Engineer: The target is a thioesterase domain-containing protein from Dictyobacter, with this sequence: MRIQSEDNLYFIQLTLQEVNMLYYPGVCVQIEASAHGFSASMHSVWWSIDDMHVFLTDLVRLEQQRAGTAVLVSMSPSEAILSFQSVDRVGHMIAKIDLTRSVLLSTAAQCIDHHLSVAFDIDVSLLPKLVRSFEQLIPKDEDEQQAVCT

The starting minibinder is: MKSEREIEKIILKVLKKRAEKEELSPEKILEIAKEVYKEYDPEASEEKVLRMAKGAYYKFRDMKKNGFAELPD

Predicted complex (target, then binder):
């Protein structure tokens, strides 16, 4: 799924990579983000199923009430933070993604963080598509039955 | 005080070393991750510790698949 600014200079793109329902149920996505010539791609970002349900509830409320915030945080801390926030009562909203990839240098005491923050305006009219797209990312009941073997 | 991200890197190093000596089940990985997190953030709620440990589990699983290129030896 892709969330794009009106001027096409900014986008957030999510691509499903994996679903795991057996140990600590989660969904893995690739995240691509671009901010006016700055870009990042993170191949593997895990979101918990429980967090996705809360996020979806908040996103539906945001669509209906045109007020509030929906936030989805990766299971690995601060690796990816996706948010949608109402900025007025007319239907103007901000889509935002904060991406961080940390690496350890040869010394064990030093981490280097690479960070990209992308934020841009979207219209509330995009939320119905976003809600449907996130609903499709959440595993259905048949995926939970895969552990039942004869 | 160490950040959540710094503690996660410590957890992953501990897990890497333990995996060299024995096979680690998902339950054991979670147990080790929770113990290390509590050591460095003893005031964290049980819910926060569990969330951080699950994140470390998935990060460790992915690193195992791709080699440990994000962690120095």
């Amino acid at each position: 799924m892709r969330i794009q600014s009106e001027d096409n200079l900014y986008f957030i793109q999510l691509t499903l990579q994996e679903v795991n329902m057996l140990y600590y149920p989660g969904v893995c996505v690739q995240i691509e983000a671009s901010a006016h010539g700055f870009s990042a791609s993170m191949h593997s970002v895990w979101w918990s199923i429980d967090d996705m349900h809360v996020f979806l509830t908040d996103l539906v409320r945001l669509e209906q009430q045109r007020a509030g915030t929906a936030v989805l945080v990766s299971m690995s801390p601060s690796e990816a933070i996706l948010s949608f926030q109402s900025v007025d009562r007319v239907g103007h909203m901000i889509a935002k993604i904060d991406l961080t990839r940390s690496v350890l240098l040869s010394t064990a005491a030093q981490c280097i963080d690479h960070h990209l923050s992308v934020a841009f305006d979207i219209d509330v009219s995009l939320l119905p598509k976003l809600v449907r797209s996130f609903e499709q990312l959440i595993p259905k009941d048949e995926d939970e039955q895969q552990a039942v073997c004869t | 005080m160490k950040s959540e991200r710094e503690i996660e890197k410590i957890i992953l190093k501990v897990l890497k070393k333990r995996a060299e000596k024995e096979e680690l089940s998902p339950e054991k990985i979670l147990e080790i991750a929770k113990e290390v997190y509590k050591e460095y953030d003893p005031e964290a709620s049980e819910e926060k510790v569990l969330r951080m440990a699950k994140g470390a589990y998935y990060k460790f699983r992915d690193m195992k698949k791709n080699g440990f290129a994000e962690l120095p030896d």

Analyst: All structures and outcomes here are computed, and no experiment backs them.

Engineer: The first step makes Lys9Leu and Lys54Trp in the binder. Lys9 contacts target Ser102 and Leu104, and Lys54 lies against target Tyr24 and Met75. Do they strengthen the binder's hold?

Analyst: Yes, predicted binding strengthens, and this becomes the parent sequence. Leu9, on the first helix, meets target Cys111, while Trp54, on the third, rests against target Tyr23 and Tyr24. Uncharged side chains plausibly suit these largely nonpolar patches, though either mutation could be responsible.

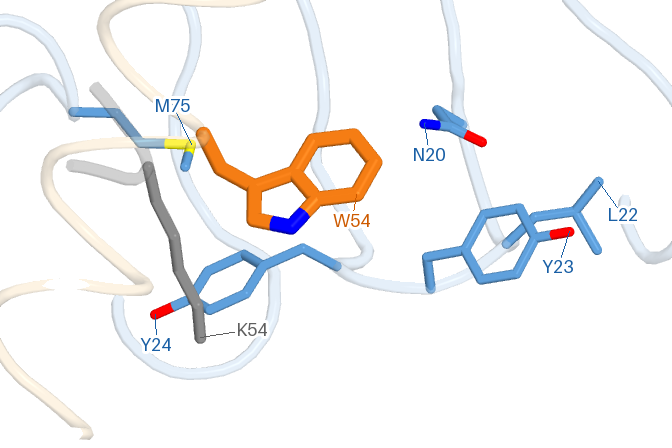
Lys54Trp near target Tyr23, Tyr24 and Met75, with the old side chain gray, the new one orange and target residues blue. Throughout, dashed lines are the polar contacts of just the one model drawn; the text goes by what most predictions agree on, which may be fewer bonds.

Engineer: Next come Arg51Tyr and Gly55Gln. Binder Arg51 touches target Tyr24 and forms a salt bridge with target Asp51, while Gly55 grazes target Met75. Would binding be weaker or stronger?

Analyst: Much weaker, the predictions say. Tyr51 hydrogen-bonds to target Asp51 without pairing charges, and Gln55 presses against target Met75 and Ser76. The lost charge or the added bulk may be to blame.

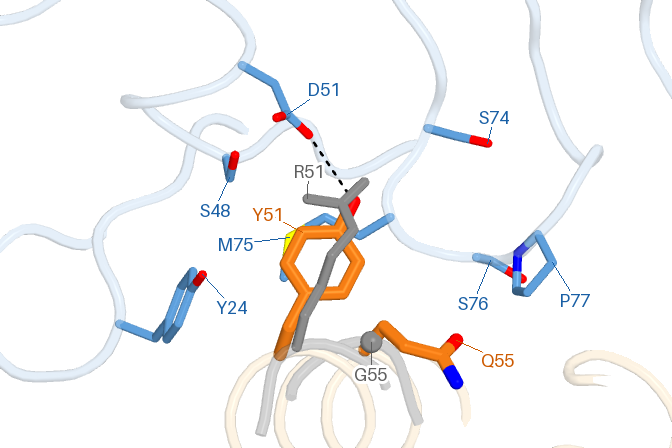
Arg51Tyr and Gly55Gln near target Asp51, Met75 and Ser76.

Engineer: Are Glu4His, Arg5His and Leu50Phe an improvement? Glu4 touches target Pro77, Arg5 hydrogen-bonds to target Ser102 and the Pro77 backbone, and Leu50 contacts target Tyr24.

Analyst: No, a large predicted regression. His4 hardly reaches Pro77, His5 shifts toward target Ser78 and Glu79, and Phe50 stays on Tyr24. The binder's tail loses its backbone hydrogen bond and a packing contact with target Leu104, suggesting a less favorable seating.

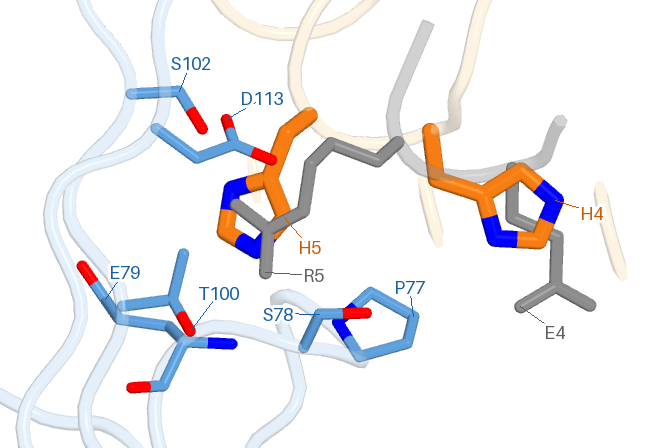
Arg5His and Glu4His near target Pro77, Ser78, Glu79 and Ser102.

Engineer: Do Glu4Gln and Arg5Tyr tighten the hold, replacing the same residues that contact target Pro77 and Ser102?

Analyst: No, modelled binding gets weaker. Gln4 keeps Pro77, and Tyr5 hydrogen-bonds to Ser102 but gives up the bond to Pro77. Binder Glu70 again loses its backbone bond to target Leu104, which may contribute.

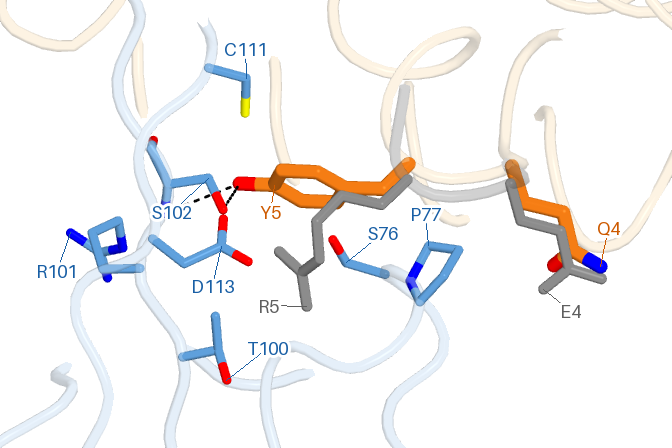
Arg5Tyr and Glu4Gln near target Pro77 and Ser102.

Engineer: Take Glu8Phe with Trp54Met. Glu8 hydrogen-bonds to target Ser76 and touches Pro77, while Trp54 lies against target Tyr23 and Tyr24. Weaker or stronger?

Analyst: Probably neither, as the predictions are roughly equal, so the parent sequence stays. Phe8 keeps the packing without the hydrogen bond. Met54 covers both tyrosines and reaches target Met75, and binder Glu27 gains a hydrogen bond to Tyr23. Gains and losses may cancel.

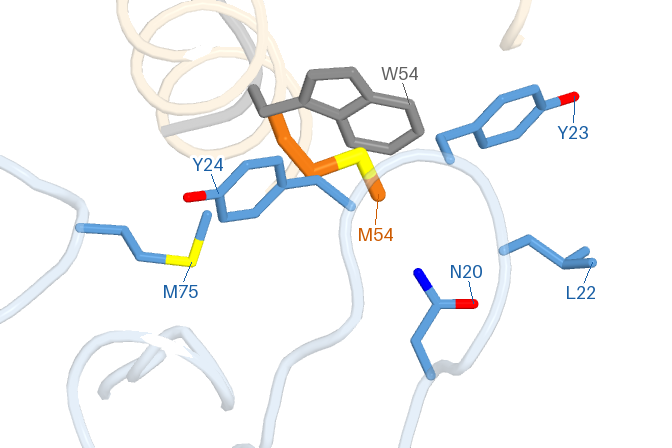
Trp54Met near target Tyr23, Tyr24 and Met75.

Engineer: Does Glu8Gln with Leu50Val improve binding? The old residues contact target Ser76 and Pro77, and target Tyr24, respectively.

Analyst: No, predicted binding is neither better nor worse, and neither mutation is kept. Gln8 preserves the Ser76 hydrogen bond and Val50 still reaches Tyr24. Position 8 apparently needs no charge, and position 50 accepts a smaller nonpolar group.

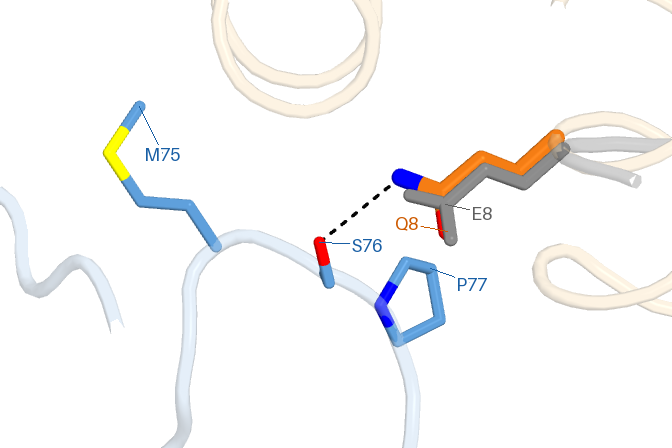
Glu8Gln near target Ser76 and Pro77.

Engineer: Now Arg5Leu, Arg51Leu and Arg61Lys. Arg5 bonds to target Pro77 and Ser102, Arg51 pairs with target Asp51, and Arg61 pairs with target Glu18. Do these strengthen the hold?

Analyst: No, binding is expected to weaken. Lys61 retains its salt bridge, but Leu51 keeps only the contact with target Tyr24. Leu5 touches a broad patch including target Thr100 and Ser102, yet cannot make side-chain hydrogen bonds. The added packing perhaps fails to repay the lost polar contacts.

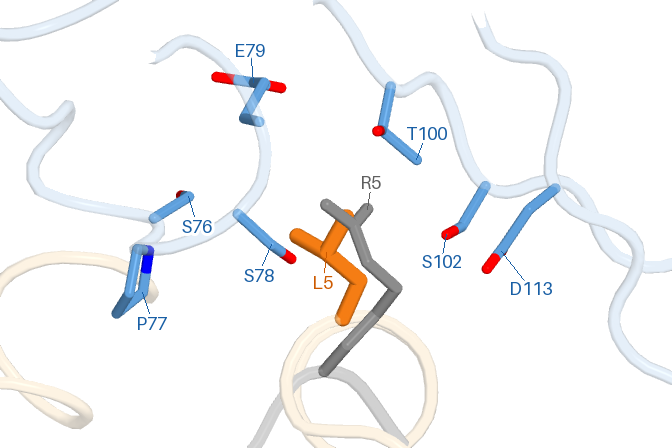
Arg5Leu near target Ser76, Ser78, Glu79, Thr100 and Ser102.

Engineer: What about Met52Lys, Gly55Arg and Arg61Ile? Met52 rests against target Pro77, Gly55 skims target Met75, and Arg61 has its bridge to target Glu18. Weaker or stronger?

Analyst: Far weaker by prediction, and the binder cannot be placed reliably, so there are no new contacts to read. Putting long, charged side chains beside Pro77 and Met75 could be costly, as could removing the bridge.

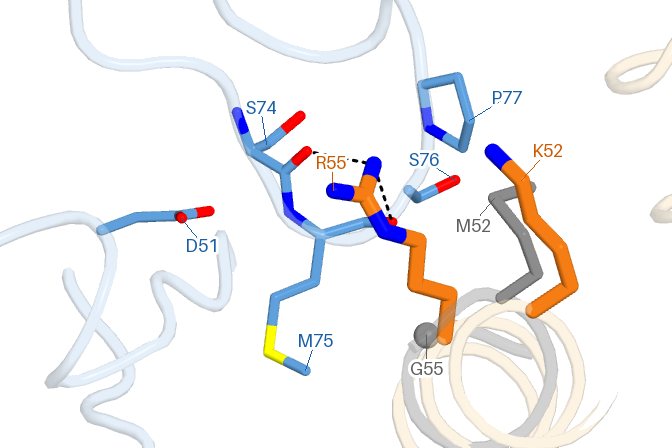
Gly55Arg and Met52Lys near target Met75, Ser76 and Pro77.

Engineer: Is Arg51Gln with Arg61Ile an improvement? Those arginines pair with target Asp51 and Glu18, respectively.

Analyst: No, a computed regression. Gln51 only brushes target Tyr24, and Ile61 finds no stable partner. Both salt bridges disappear, suggesting that this acidic part of the target favors positive charge.

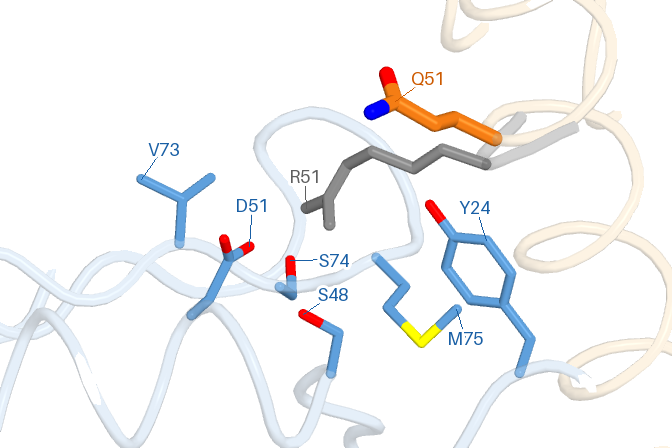
Arg51Gln near target Tyr24 and Asp51.

Engineer: Consider Arg5Leu, Tyr58Phe and Arg61Lys. The arginines contact target Pro77, Ser102 and Glu18 as before. Tyr58 hydrogen-bonds to target Asn20 and the Tyr24 backbone, and touches Trp46 and Met75. Does the hold strengthen?

Analyst: No, predicted binding gets weaker. Phe58 packs without those hydrogen bonds, Leu5 meets target Thr100 and Ser102, and Lys61 keeps its bridge. The binder's tail also loses contacts with target Leu104. With so much changing, the missing hydroxyl cannot be singled out.

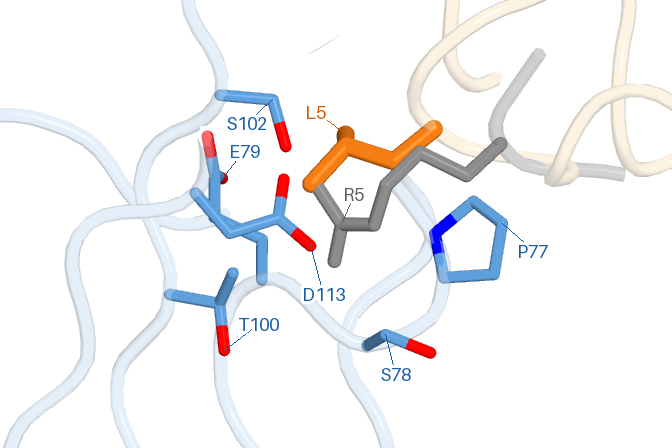
Arg5Leu near target Thr100 and Ser102.

Engineer: Next are Glu8Tyr, Tyr58Pro and Asp62Lys. Glu8 hydrogen-bonds to target Ser76, Tyr58 sits by target Asn20 and Trp46, and Asp62 hydrogen-bonds to target Ser44. Weaker or stronger?

Analyst: Much weaker, most likely, and the prediction settles on no dependable arrangement. Proline in the middle of a helix disrupts backbone hydrogen bonding, so Pro58 is a plausible culprit, though the other mutations may contribute.

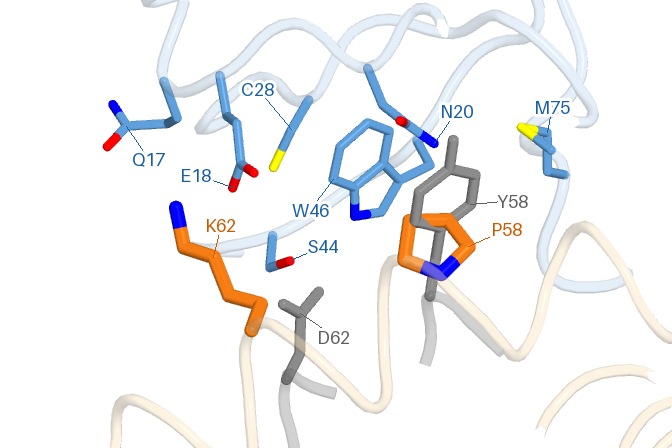
Tyr58Pro and Asp62Lys near target Asn20, Ser44 and Trp46.

Engineer: Does Trp54Met with Tyr58His represent an improvement? Trp54 contacts target Tyr23 and Tyr24, and Tyr58 has its hydrogen bonds to target Asn20 and Tyr24.

Analyst: Yes, a predicted improvement, and both enter the parent sequence. Met54 keeps both tyrosines, and His58 nestles against target Asn20 and Trp46 without the old hydrogen bonds, so those appear dispensable. Binder Glu27 and Leu30 gain contacts with Tyr23, but they also did so in the earlier, neutral Trp54Met step. A smaller polar ring may suit position 58, although the contacts leave the gain unexplained.

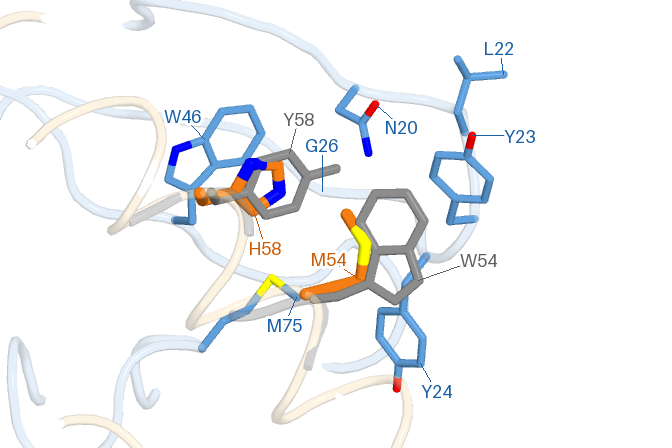
Trp54Met and Tyr58His near target Asn20, Tyr23, Tyr24 and Trp46.

Engineer: Then Glu4Asp, Arg5Pro and Lys13Leu. Glu4 touches target Pro77, Arg5 now hydrogen-bonds only to target Ser102, and Lys13 contacts target Leu104. Do they strengthen the hold?

Analyst: Yes, modelled binding strengthens, and all three join the parent sequence. Asp4 and Pro5 both lie against Pro77, while Leu13 scarcely reaches Leu104. Binder Arg51 gains a hydrogen bond to the target Val73 backbone. Proline is tolerated near a helix's start and may help seat this one, but the credit cannot be divided.

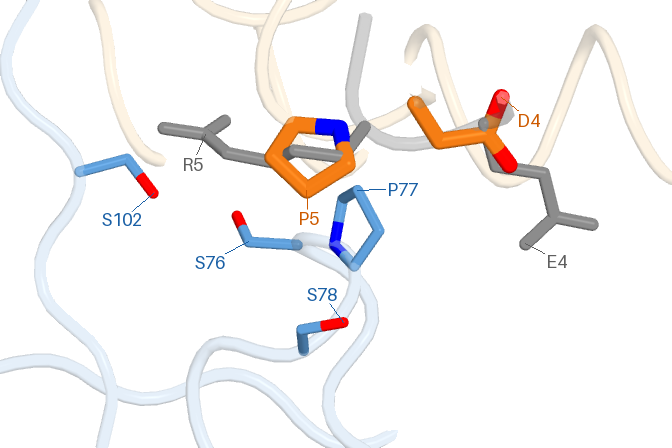
Arg5Pro and Glu4Asp near target Pro77 and Ser102.

Engineer: With Leu50Glu and Met63Gly, is binding weaker or stronger? Leu50 touches target Tyr24, and Met63 has no consistent target contact.

Analyst: Far weaker, according to the predictions. Glu50 hydrogen-bonds to Tyr24, but binder Glu47 and Arg51 lose their contacts with that ring. Gly63 stays clear of the target. The new charge may disturb the group around Tyr24, or glycine may destabilize the helix.

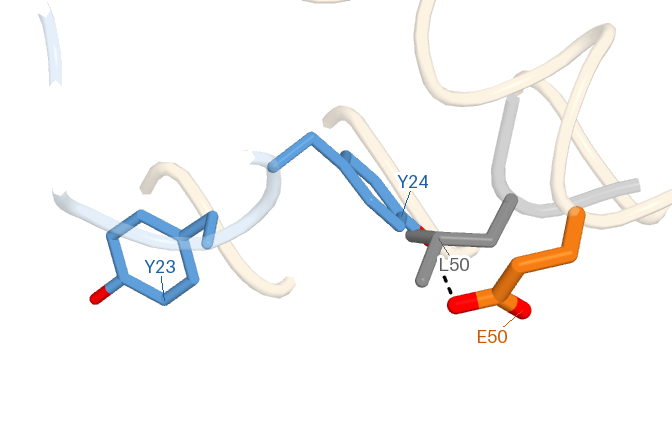
Leu50Glu near target Tyr23 and Tyr24.

Engineer: Are Arg51Met and Asp62Glu an improvement? Arg51 pairs with target Asp51, touches Tyr24 and bonds to the backbone of Val73 and Ser74. Asp62 hydrogen-bonds to target His43.

Analyst: No, a predicted regression. Met51 trades that network for packing with target Ser48 and Met75. Glu62 bonds to target Ser44 and Trp46 but approaches the like-charged Glu18. Lost polar contacts and repulsion could both matter.

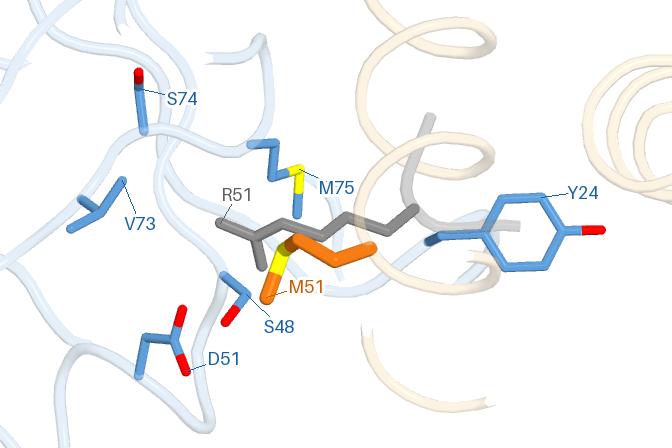
Arg51Met near target Ser48, Asp51 and Met75.

Engineer: Do Glu6Val and Gly55Val strengthen the hold? Glu6 touches target Cys111, and Gly55 lightly contacts target Met75 and Ser76.

Analyst: No, expected binding stays roughly where it was, so the parent sequence stands. Val6 keeps Cys111, and Val55 fits against Met75 and Ser76, so there is some room here. Binder Arg51 loses its salt bridge, possibly offsetting the added packing.

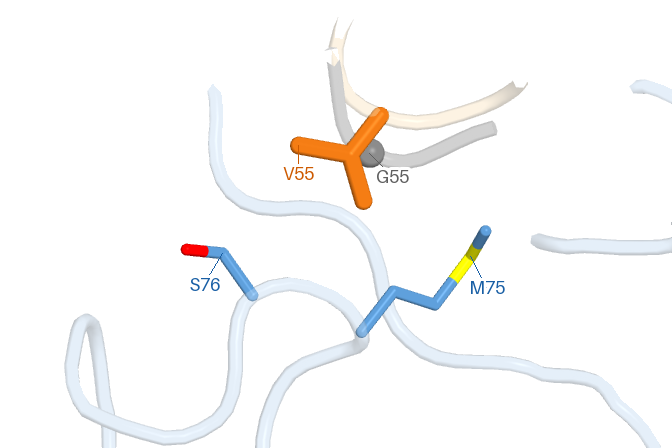
Gly55Val near target Met75 and Ser76.

Engineer: Which design comes out best overall?

Analyst: The one carrying Glu4Asp, Arg5Pro, Lys9Leu, Lys13Leu, Lys54Met and Tyr58His, predicted to bind far better than the start: MKSDPEIELIILLVLKKRAEKEELSPEKILEIAKEVYKEYDPEASEEKVLRMAMGAYHKFRDMKKNGFAELPD

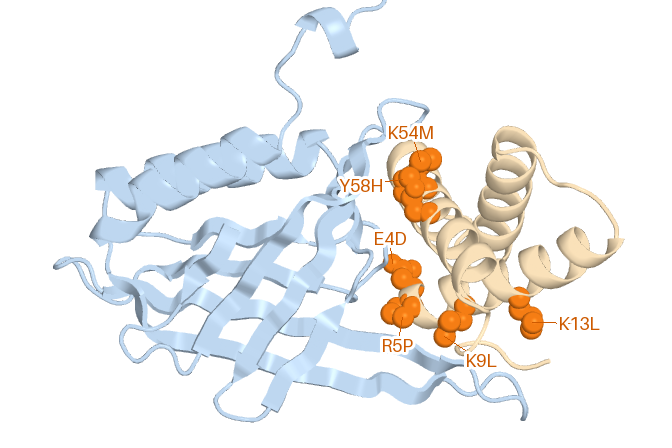
The final complex, with the target pale blue, the binder pale orange and side chains that differ from the start as orange spheres.

Engineer: What does this target want from a binder?

Analyst: The predictions favor nonpolar side chains at binder positions 30, 50 and 54 around target Tyr23 and Tyr24, and histidine at 58 beside target Asn20 and Trp46. They favor Asp4, Pro5 and Met52 against target Pro77, and Leu9 along target Ser102 to Leu104, which the binder's tail also contacts.

Charged partners surround that packing: binder Arg51 for target Asp51, Lys59 for target Glu79, Arg61 for target Glu18, and Glu70 for target Arg101. Every variant replacing Arg51 fares worse, though its salt bridge alone may not be the reason. Position 8 is comparatively tolerant.

The predictions disfavor designs with long side chains at 55, glutamate or phenylalanine at 50, isoleucine at 61, or proline or glycine within the third helix. Each preference comes from mutations made in combination, so none is established for a single residue alone.